The target was a type 2 mannose-6-phosphate isomerase from Bacteroidota, or possibly one domain of it. The binding site combined a hydrophobic patch, formed by helices and neighboring strands, with acidic residues and the target's N-terminal segment.

Target sequence: MFNTLKQDSTKSEIFSQIEFQLKEFHLEIIALDQNRPWGGFFVIEPNQIESFTSIFFEKEILDLSGSSSFSPKILLVAPFQKLSWQYHYRRYELWNLIAGNASYCRSYTDEENEPINMIQGEVIKLAQRERHRLIGLDNWGIIAEIWVHIDPKKPSDEEDIVRLKDEYSRKSPEKKLIS

Starting 94-residue minibinder: GLSLFEKMAILYGAAFDVLGVNPAGLPVPRAERRRVRRELRAARTPAEIRRAAREAFGVWDRALRRDRRRRGLPVRISPDARDRFLRLVDARLQ

Folding the sequences together gives this model.
């Protein structure tokens, strides 16, 4: 029997549950990171983007016929933890809450607006350079994410990030570019 | 209770075991995909989930048959496939 998300589940238990469910969907996990202070993530095989989108979104939300490039992921945010207040140059993102609960902030400026509770099934489209942060509420939040790369020849990556605020004191690489 | 995506994982795993294909890859019309998802989201009890699963299997069975006919491939779905699927779903719900 599948276990539901429990408020007192350990990180290890949650990751095992989600991994099992991803295997039931026959989605290939090509990488994972369980060591983020806010939780972690799974990286899904990019060539399965059509199946991933069909499962966690709707097929029509992406134009899969073109030359676009995508990176599907599952994010796990722990209770009361926050990702950084951040934005990216080389991608935009789609989010859908698939289990538990979470909230998020978004803004076209550096100013952090009031959080908005996520509603399962209501897809959030975060534009290129739009500031955003994912926020854990009173339970684990499980979010399906698609990175949509702006230029497939220059795909976004983990270093394509500007962190404006970080509860865990992680530094943005571009901080020292201006003399 | 189970979330929509936990219920979906149960059904997709069972369908793969029986049909040999991932339902996510089947050419299911948008209206049928939305209906399956809506009914599964609403299903709370094991009996309700089993009923939603039966409807989903019908949708996937029809889509698989259409797809194989279009490709000129044999339609090789055993007569007891639905019953085997529902047994796997029941087992996963316990």
């Amino acid at each position: 029997m599948f276990n539901t998300l429990k408020q007192d589940s350990t990180k290890s238990e949650i990751f095992s549950q989600i991994e099992f469910q991803l295997k039931e969907f026959h989605l290939e996990i090509i990488a994972l990171d369980q060591n983020r202070p806010w939780g972690g993530f799974f990286v899904i095989e990019p060539n399965q983007i059509e199946s991933f989108t069909s499962i966690f979104f709707e097929k029509e939300i992406l134009d899969l016929s073109g030359s676009s490039s995508f990176s599907p992921k599952i994010l796990l945010v722990a209770p009361f933890q926050k990702l950084s207040w951040q934005y990216h140059y080389r991608r935009y993102e789609l989010w859908n809450l698939i289990a538990g609960n979470a909230s998020y902030c978004r803004s076209y400026t550096d100013e952090e607006n009031e959080p908005i509770n996520m509603i399962q099934g209501e897809v959030i489209k975060l534009a290129q350079r739009e500031r955003h942060r994912l926020i854990g509420l009173d339970n684990w939040g499980i979010i399906a994410e698609i990175w949509v790369h702006i230029d497939p020849k220059k795909p976004s990556d983990e270093e394509d990030i500007v962190r404006l605020k970080d509860e865990y004191s992680r530094k943005s690489p571009e901080k020292k570019l201006i003399s | 209770g189970l979330s929509l995506f936990e219920k979906m994982a149960i059904l997709y795993g069972a369908a793969f075991d029986v049909l040999g294909v991932n339902p996510a890859g089947l050419p299911v019309p948008r209206a049928e995909r939305r209906r399956v998802r809506r009914e599964l989201r609403a299903a709370r009890t094991p009996a309700e989930i089993r009923r939603a699963a039966r409807e989903a299997f019908g949708v996937w069975d029809r889509a698989l048959r259409r797809d194989r006919r279009r490709r000129g491939l044999p339609v090789r779905i055993s007569p007891d496939a639905r019953d085997r699927f529902l047994r796997l779903v029941d087992a996963r719900l316990q």

All structures and outcomes were computed rather than measured, so every effect on binding is a prediction.

In the starting model, the binder's first helix lay against target F2, F25, I55 and F56. Arginines from its second helix reached target E58, E60 and the backbone of S54 and I55, while R92 in its fourth helix paired with target E24. Each variant was built on the running best and compared with it.

The first variant, I10V+G13Y, altered the first helix, where I10 rested on target F2 and G13 made a backbone hydrogen bond with target E24. It was predicted to be deleterious. V10 still reached F2, and Y13 and binder A9 lay against E24, but the hydrogen bond was gone. Either that loss or the smaller valine may have been responsible.

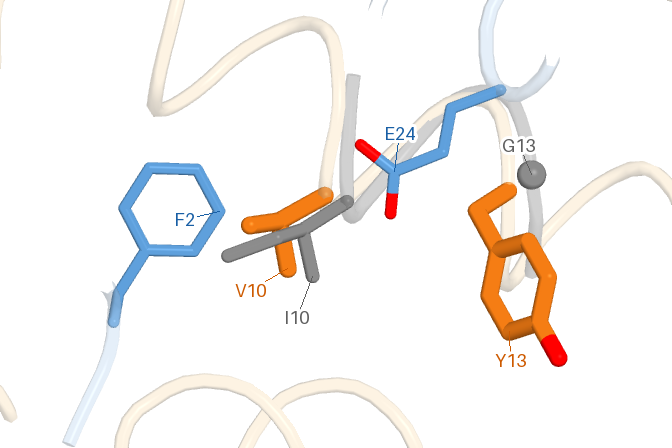
I10V+G13Y beside target F2 and E24, with old side chains in gray, new ones in orange and target residues in blue. These views use one predicted model apiece and draw its polar contacts as dashes; some don't hold up in repeat predictions, and the text doesn't count them.

R37L replaced a second-helix arginine that hydrogen-bonded to the backbone of target S54 and I55. This mutation was predicted to be strongly harmful, and the binder could no longer be placed reliably. A leucine side chain cannot donate hydrogen bonds, so the arginine probably served as an anchor to the target's backbone carbonyls.

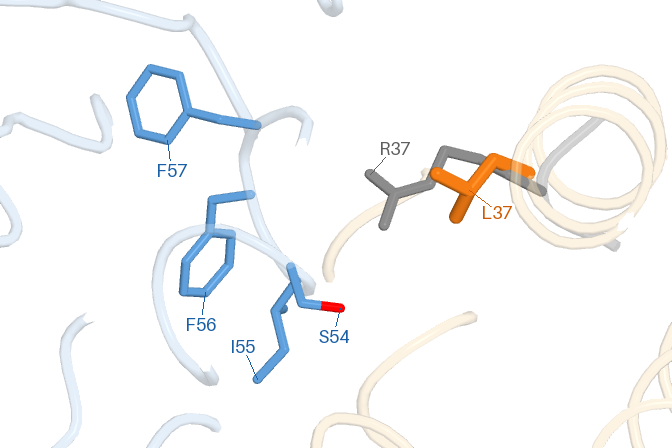
R37L with target S54, I55, F56 and F57.

E6V+G13N changed E6, which grazed target N3, T4, L5 and Q21, along with the glycine bonded to target E24. The variant was expected to be a much weaker binder. Its position on the target was uncertain, and the effects of losing a polar side chain and enlarging the glycine could not be separated.

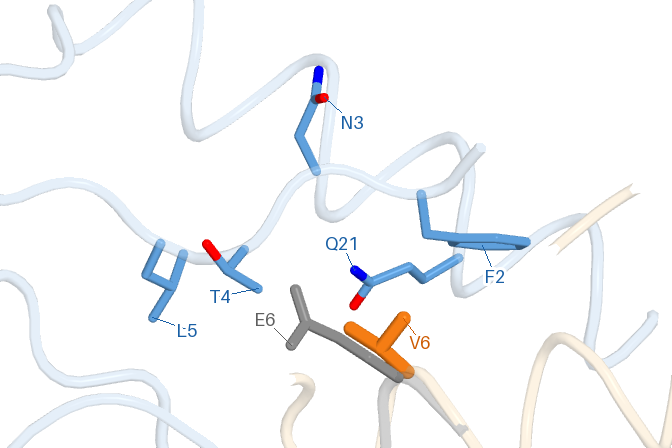
E6V, overlaid on the earlier design's pose, with target N3, T4, L5 and Q21.

In A24L+R34H, the affected residues were a loop alanine nestled against target S51 and I55 and a second-helix arginine salt-bridged to target E58. The pair was predicted to be highly deleterious and gave no dependable binding mode. Leucine may have crowded the space that alanine filled, although neither mutation was tested alone.

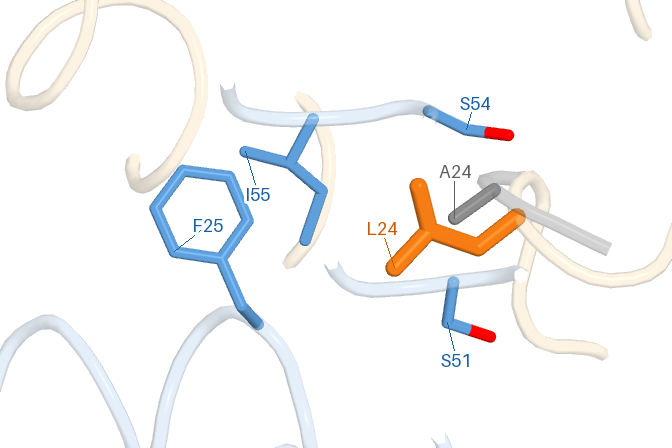
A24L with target F25, S51, S54 and I55.

I49F introduced an aromatic ring in the third helix, where isoleucine had made no consistent contact with the target. It was predicted to be beneficial and became the running best. F49 lay against target F2, suggesting that the longer side chain reached a hydrophobic partner that isoleucine could not.

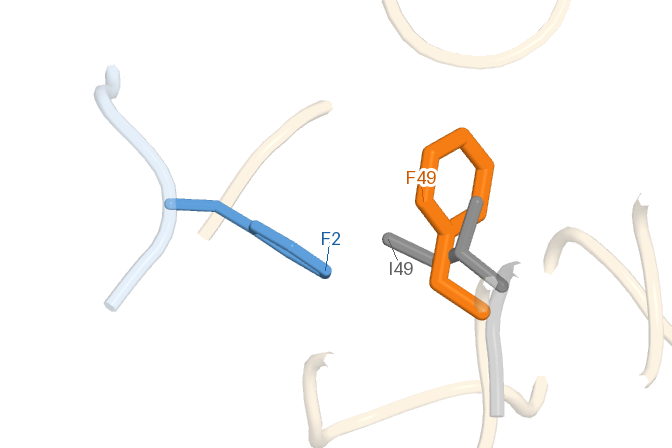
I49F beside target F2.

The next variant was F5L+K7L+R34H. In the first helix, F5 had contacted target F56, I98 and Q120, and K7 had leaned on target F2; R34 had paired with target E58. The combination was predicted to be helpful, and all three mutations were carried forward.

L5 sat among target Q21, F25, F56, I98 and A99, L7 retained the F2 contact, and H34 lay against E58 and hydrogen-bonded to it. Backbone hydrogen bonds also appeared from binder L2, S3 and A24 to target M1, T4 and S54, respectively. Leucine may have fitted the hydrophobic patch better than phenylalanine and suited F2 better than lysine, but no single mutation could be credited. The result did show that H34 could be accommodated, which cast more suspicion on A24L in the earlier pair.

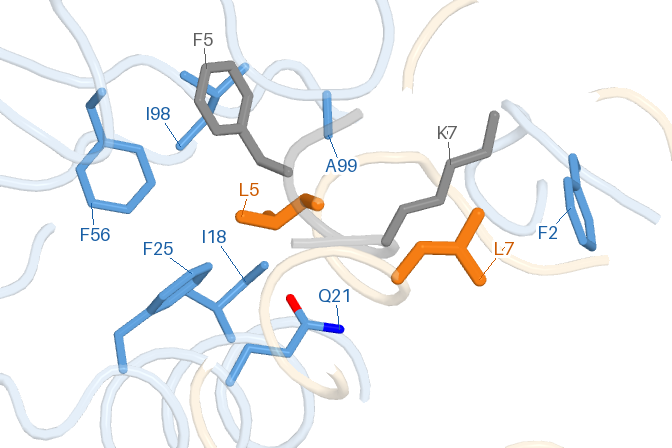
F5L+K7L with target F2, Q21, F25, F56, I98 and A99.

G13R+H34R replaced the glycine bonded to target E24 and restored arginine in place of the histidine contacting target E58. A much weaker binder was expected. No reliable arrangement of the complex emerged, even though both new side chains were opposite in charge to their target neighbors.

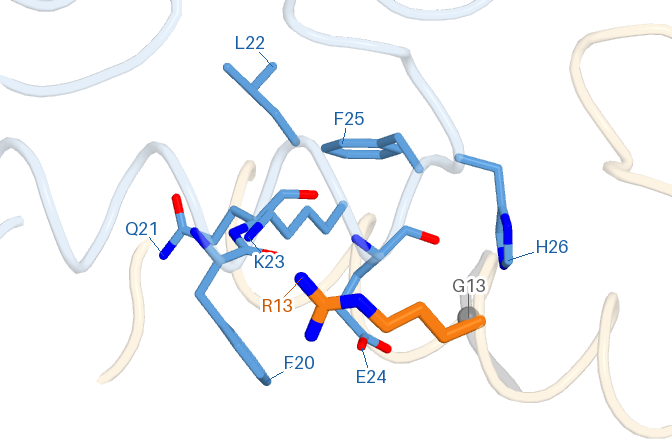
G13R, superimposed on the earlier design's pose, with target Q21, E24, F25 and H26.

G13R was then made alone, again at the glycine whose backbone bonded to target E24. It was predicted to be strongly deleterious. R13 lay against E24 and formed a salt bridge with it, but the backbone hydrogen bond was lost. In this background, the charge pair apparently did not make up for the close approach that glycine allowed.

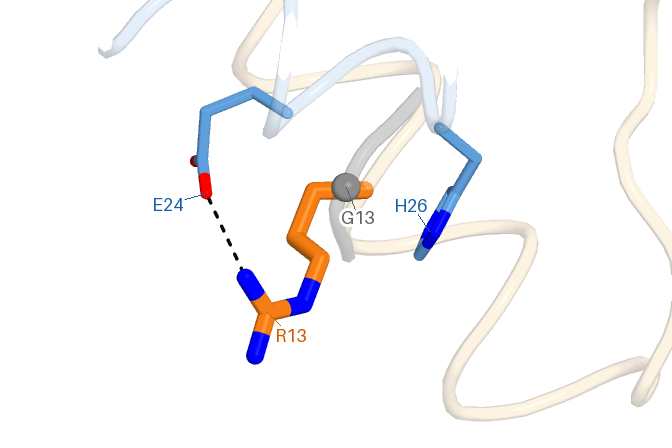
G13R with target E24 and H26.

G13R+G25R combined that substitution at the E24 contact with one at a loop glycine that only brushed target S51. This variant was expected to be a stronger binder and became the running best. R13 lay against E24 without a salt bridge, binder A9 gained contact with E24, and the bond between binder L2 and target M1 disappeared. R25 still only skimmed S51.

Comparison with G13R alone attributed the recovery to G25R, although the contacts did not explain it. A stiffer loop or added positive charge near an acidic surface were possible causes. Whether R13 itself contributed remained unknown.

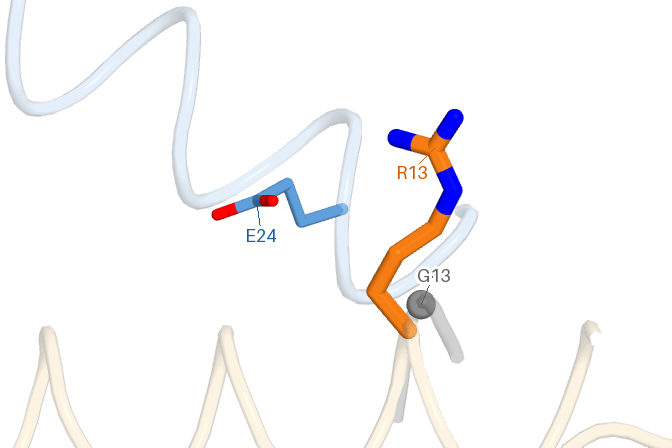
G13R beside target E24.

R44Q removed the charge from a loop residue in marginal contact with target M1 and F2. The change was predicted to be neutral, and the running best was retained. Q44 lightly touched M1, F2 and N3, consistent with a peripheral position that did not need a positive charge.

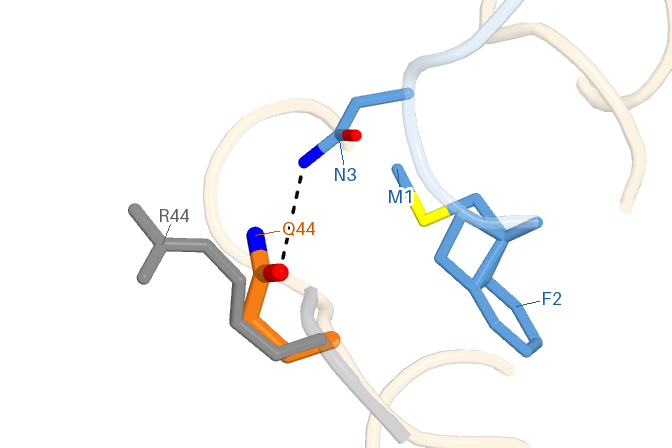
R44Q with target M1, F2 and N3.

R44L+F49W changed that same arginine near target M1 and F2, together with the phenylalanine resting on F2. The prediction was that the pair would be very harmful. Neither new residue kept a stable target contact, and binder R33 lost its contact with target K59, although R13 gained a salt bridge to E24 and R37 settled against I55. Since position 44 had tolerated glutamine, a poor fit of the bulky tryptophan was the likelier cause, but an effect of leucine could not be excluded.

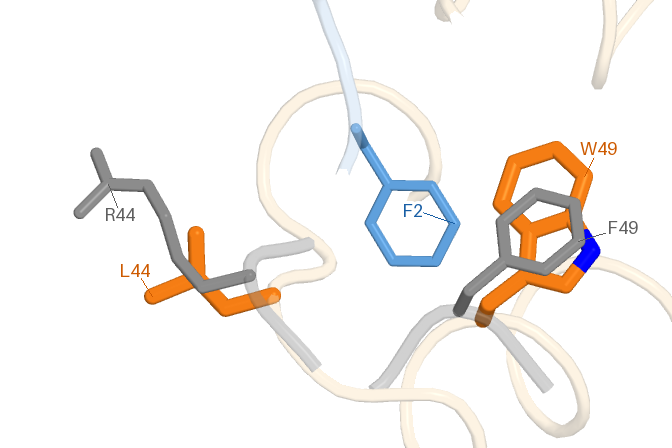
R44L+F49W near target F2.

G1A+R92Q altered the binder's first residue, which grazed target M1 and T4, and the fourth-helix arginine paired with target E24. It was predicted to be severely deleterious, with no well-defined placement on the target. Loss of the salt bridge was a plausible reason, since glutamine is uncharged, though G1A may also have contributed.

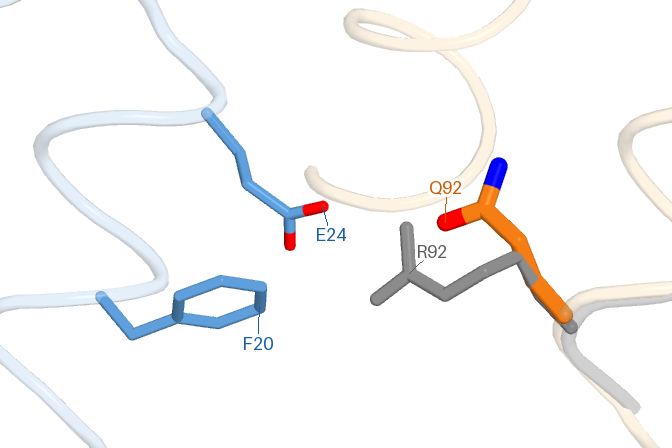
R92Q, laid onto the earlier design's pose, with target F20 and E24.

In G1H+L5S+L26Y, G1 had lightly touched target M1 and T4, and loop residue L26 had brushed target K59, whereas L5 had been seated among target Q21, F25, F56, I98 and A99. The variant was expected to bind far more weakly, and its docking was unresolved. A small, polar serine would leave the hydrophobic patch poorly filled, making L5S the leading suspect, though not an isolated one.

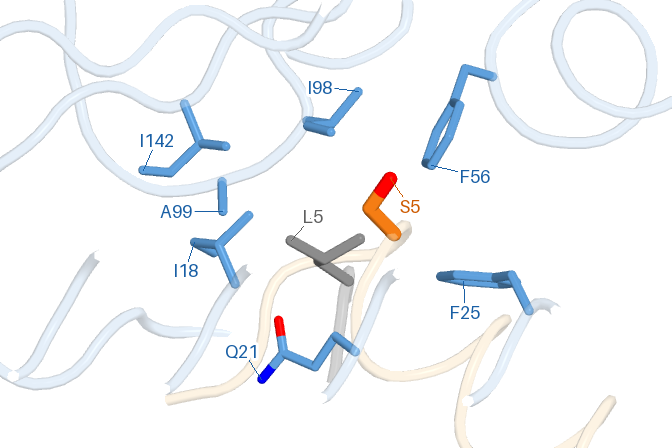
L5S, overlaid on the earlier design's pose, with target Q21, F25, F56, I98 and A99.

A9E+R37K+F49Y replaced an alanine tucked against target Q21, E24 and F25, the arginine bonded to the S54 and I55 backbone, and the phenylalanine on target F2. Together these were predicted to be highly harmful. The model offered no trustworthy complex, and each mutation had a possible cost. Glutamate put bulk and negative charge beside E24, lysine lacked arginine's spread of hydrogen-bond donors, and tyrosine added a hydroxyl at a nonpolar contact.

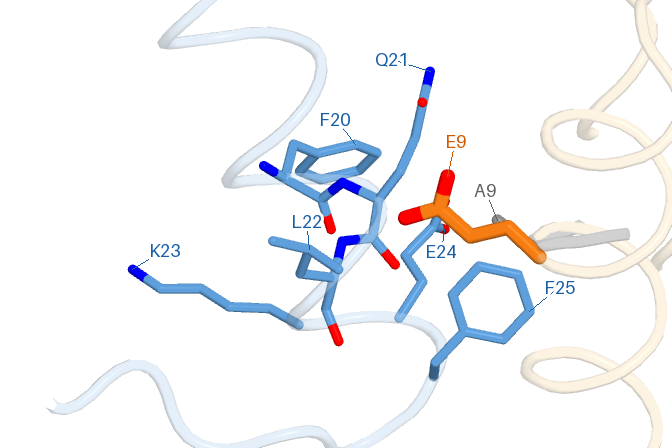
A9E, superimposed on the earlier design's pose, with target Q21, E24 and F25.

Y12F+F16R+N22T involved the first helix and the following loop. Y12 had rested on target F25 and I55, F16 had lain against target H26, and N22 had hydrogen-bonded to the backbone of target F25. A strongly deleterious effect was predicted, and the binder's position became uncertain. Losing the ring at H26, the reach of the asparagine or the tyrosine hydroxyl could each have mattered.

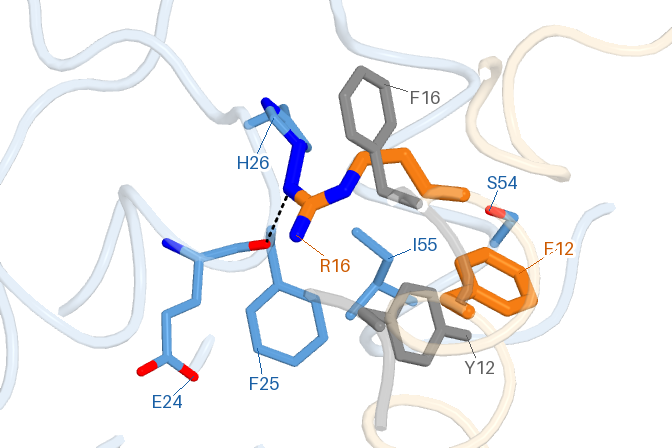
Y12F+F16R with target F25, H26 and I55.

E6N+Y12M+R41T changed E6, which by then hydrogen-bonded to target Q17 and lay against Q21, as well as Y12 on target F25 and I55 and second-helix R41, which skimmed target N3, Q120 and G121. This variant was expected to be a far weaker binder and could not be positioned with confidence. The shorter asparagine may have missed Q17, and methionine lacked tyrosine's flat ring, but their separate effects were unknown.

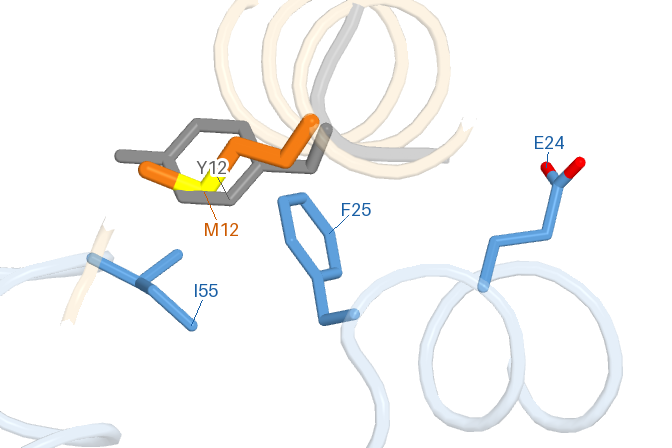
Y12M, laid onto the earlier design's pose, with target E24, F25 and I55.

The best design overall carried F5L+K7L+G13R+G25R+R34H+I49F. It was expected to be a much stronger binder than the starting design, and its interface was modeled with confidence.

Final sequence: GLSLLELMAILYRAAFDVLGVNPARLPVPRAERHRVRRELRAARTPAEFRRAAREAFGVWDRALRRDRRRRGLPVRISPDARDRFLRLVDARLQ

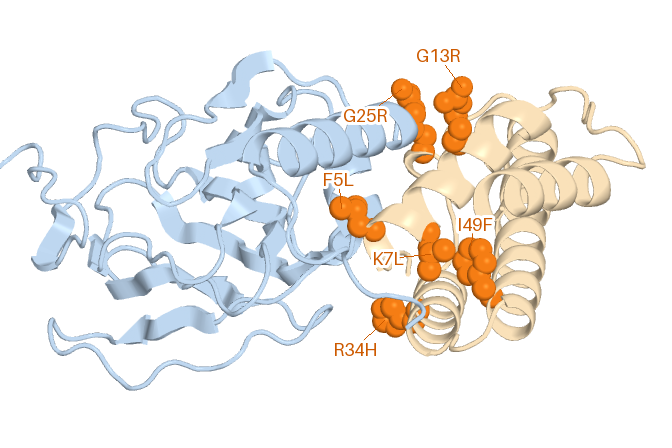
The final complex, with the target in pale blue, the binder in pale orange and side chains that differ from the start as orange spheres.

The predictions favored a binder that covered the target's hydrophobic surfaces with closely fitting side chains. These were leucine at binder position 5 against target F25, F56 and I98, tyrosine at 12 against F25 and I55, phenylalanine at 16 against H26, and small alanines at 9 and 24. Target F2 was best served by phenylalanine at 49, with leucine at 7 alongside. Among polar contacts, the clearest preference was for binder R37 at the backbone of target S54 and I55. The favored design also placed R92 at target E24, R33 and H34 at the acidic E58 and E60 loop, E6 at Q17, and N22 at the F25 backbone. Position 44 tolerated glutamine.

The predictions argued against leucine at 37 and against replacing G13, except by arginine together with G25R; a new salt bridge was not enough by itself. On less direct evidence from combined mutations, they also disfavored polar residues at 5, larger ones at 9, 24 and 49, and removal of the charge at 92 or of the residues contacting target F25 and H26.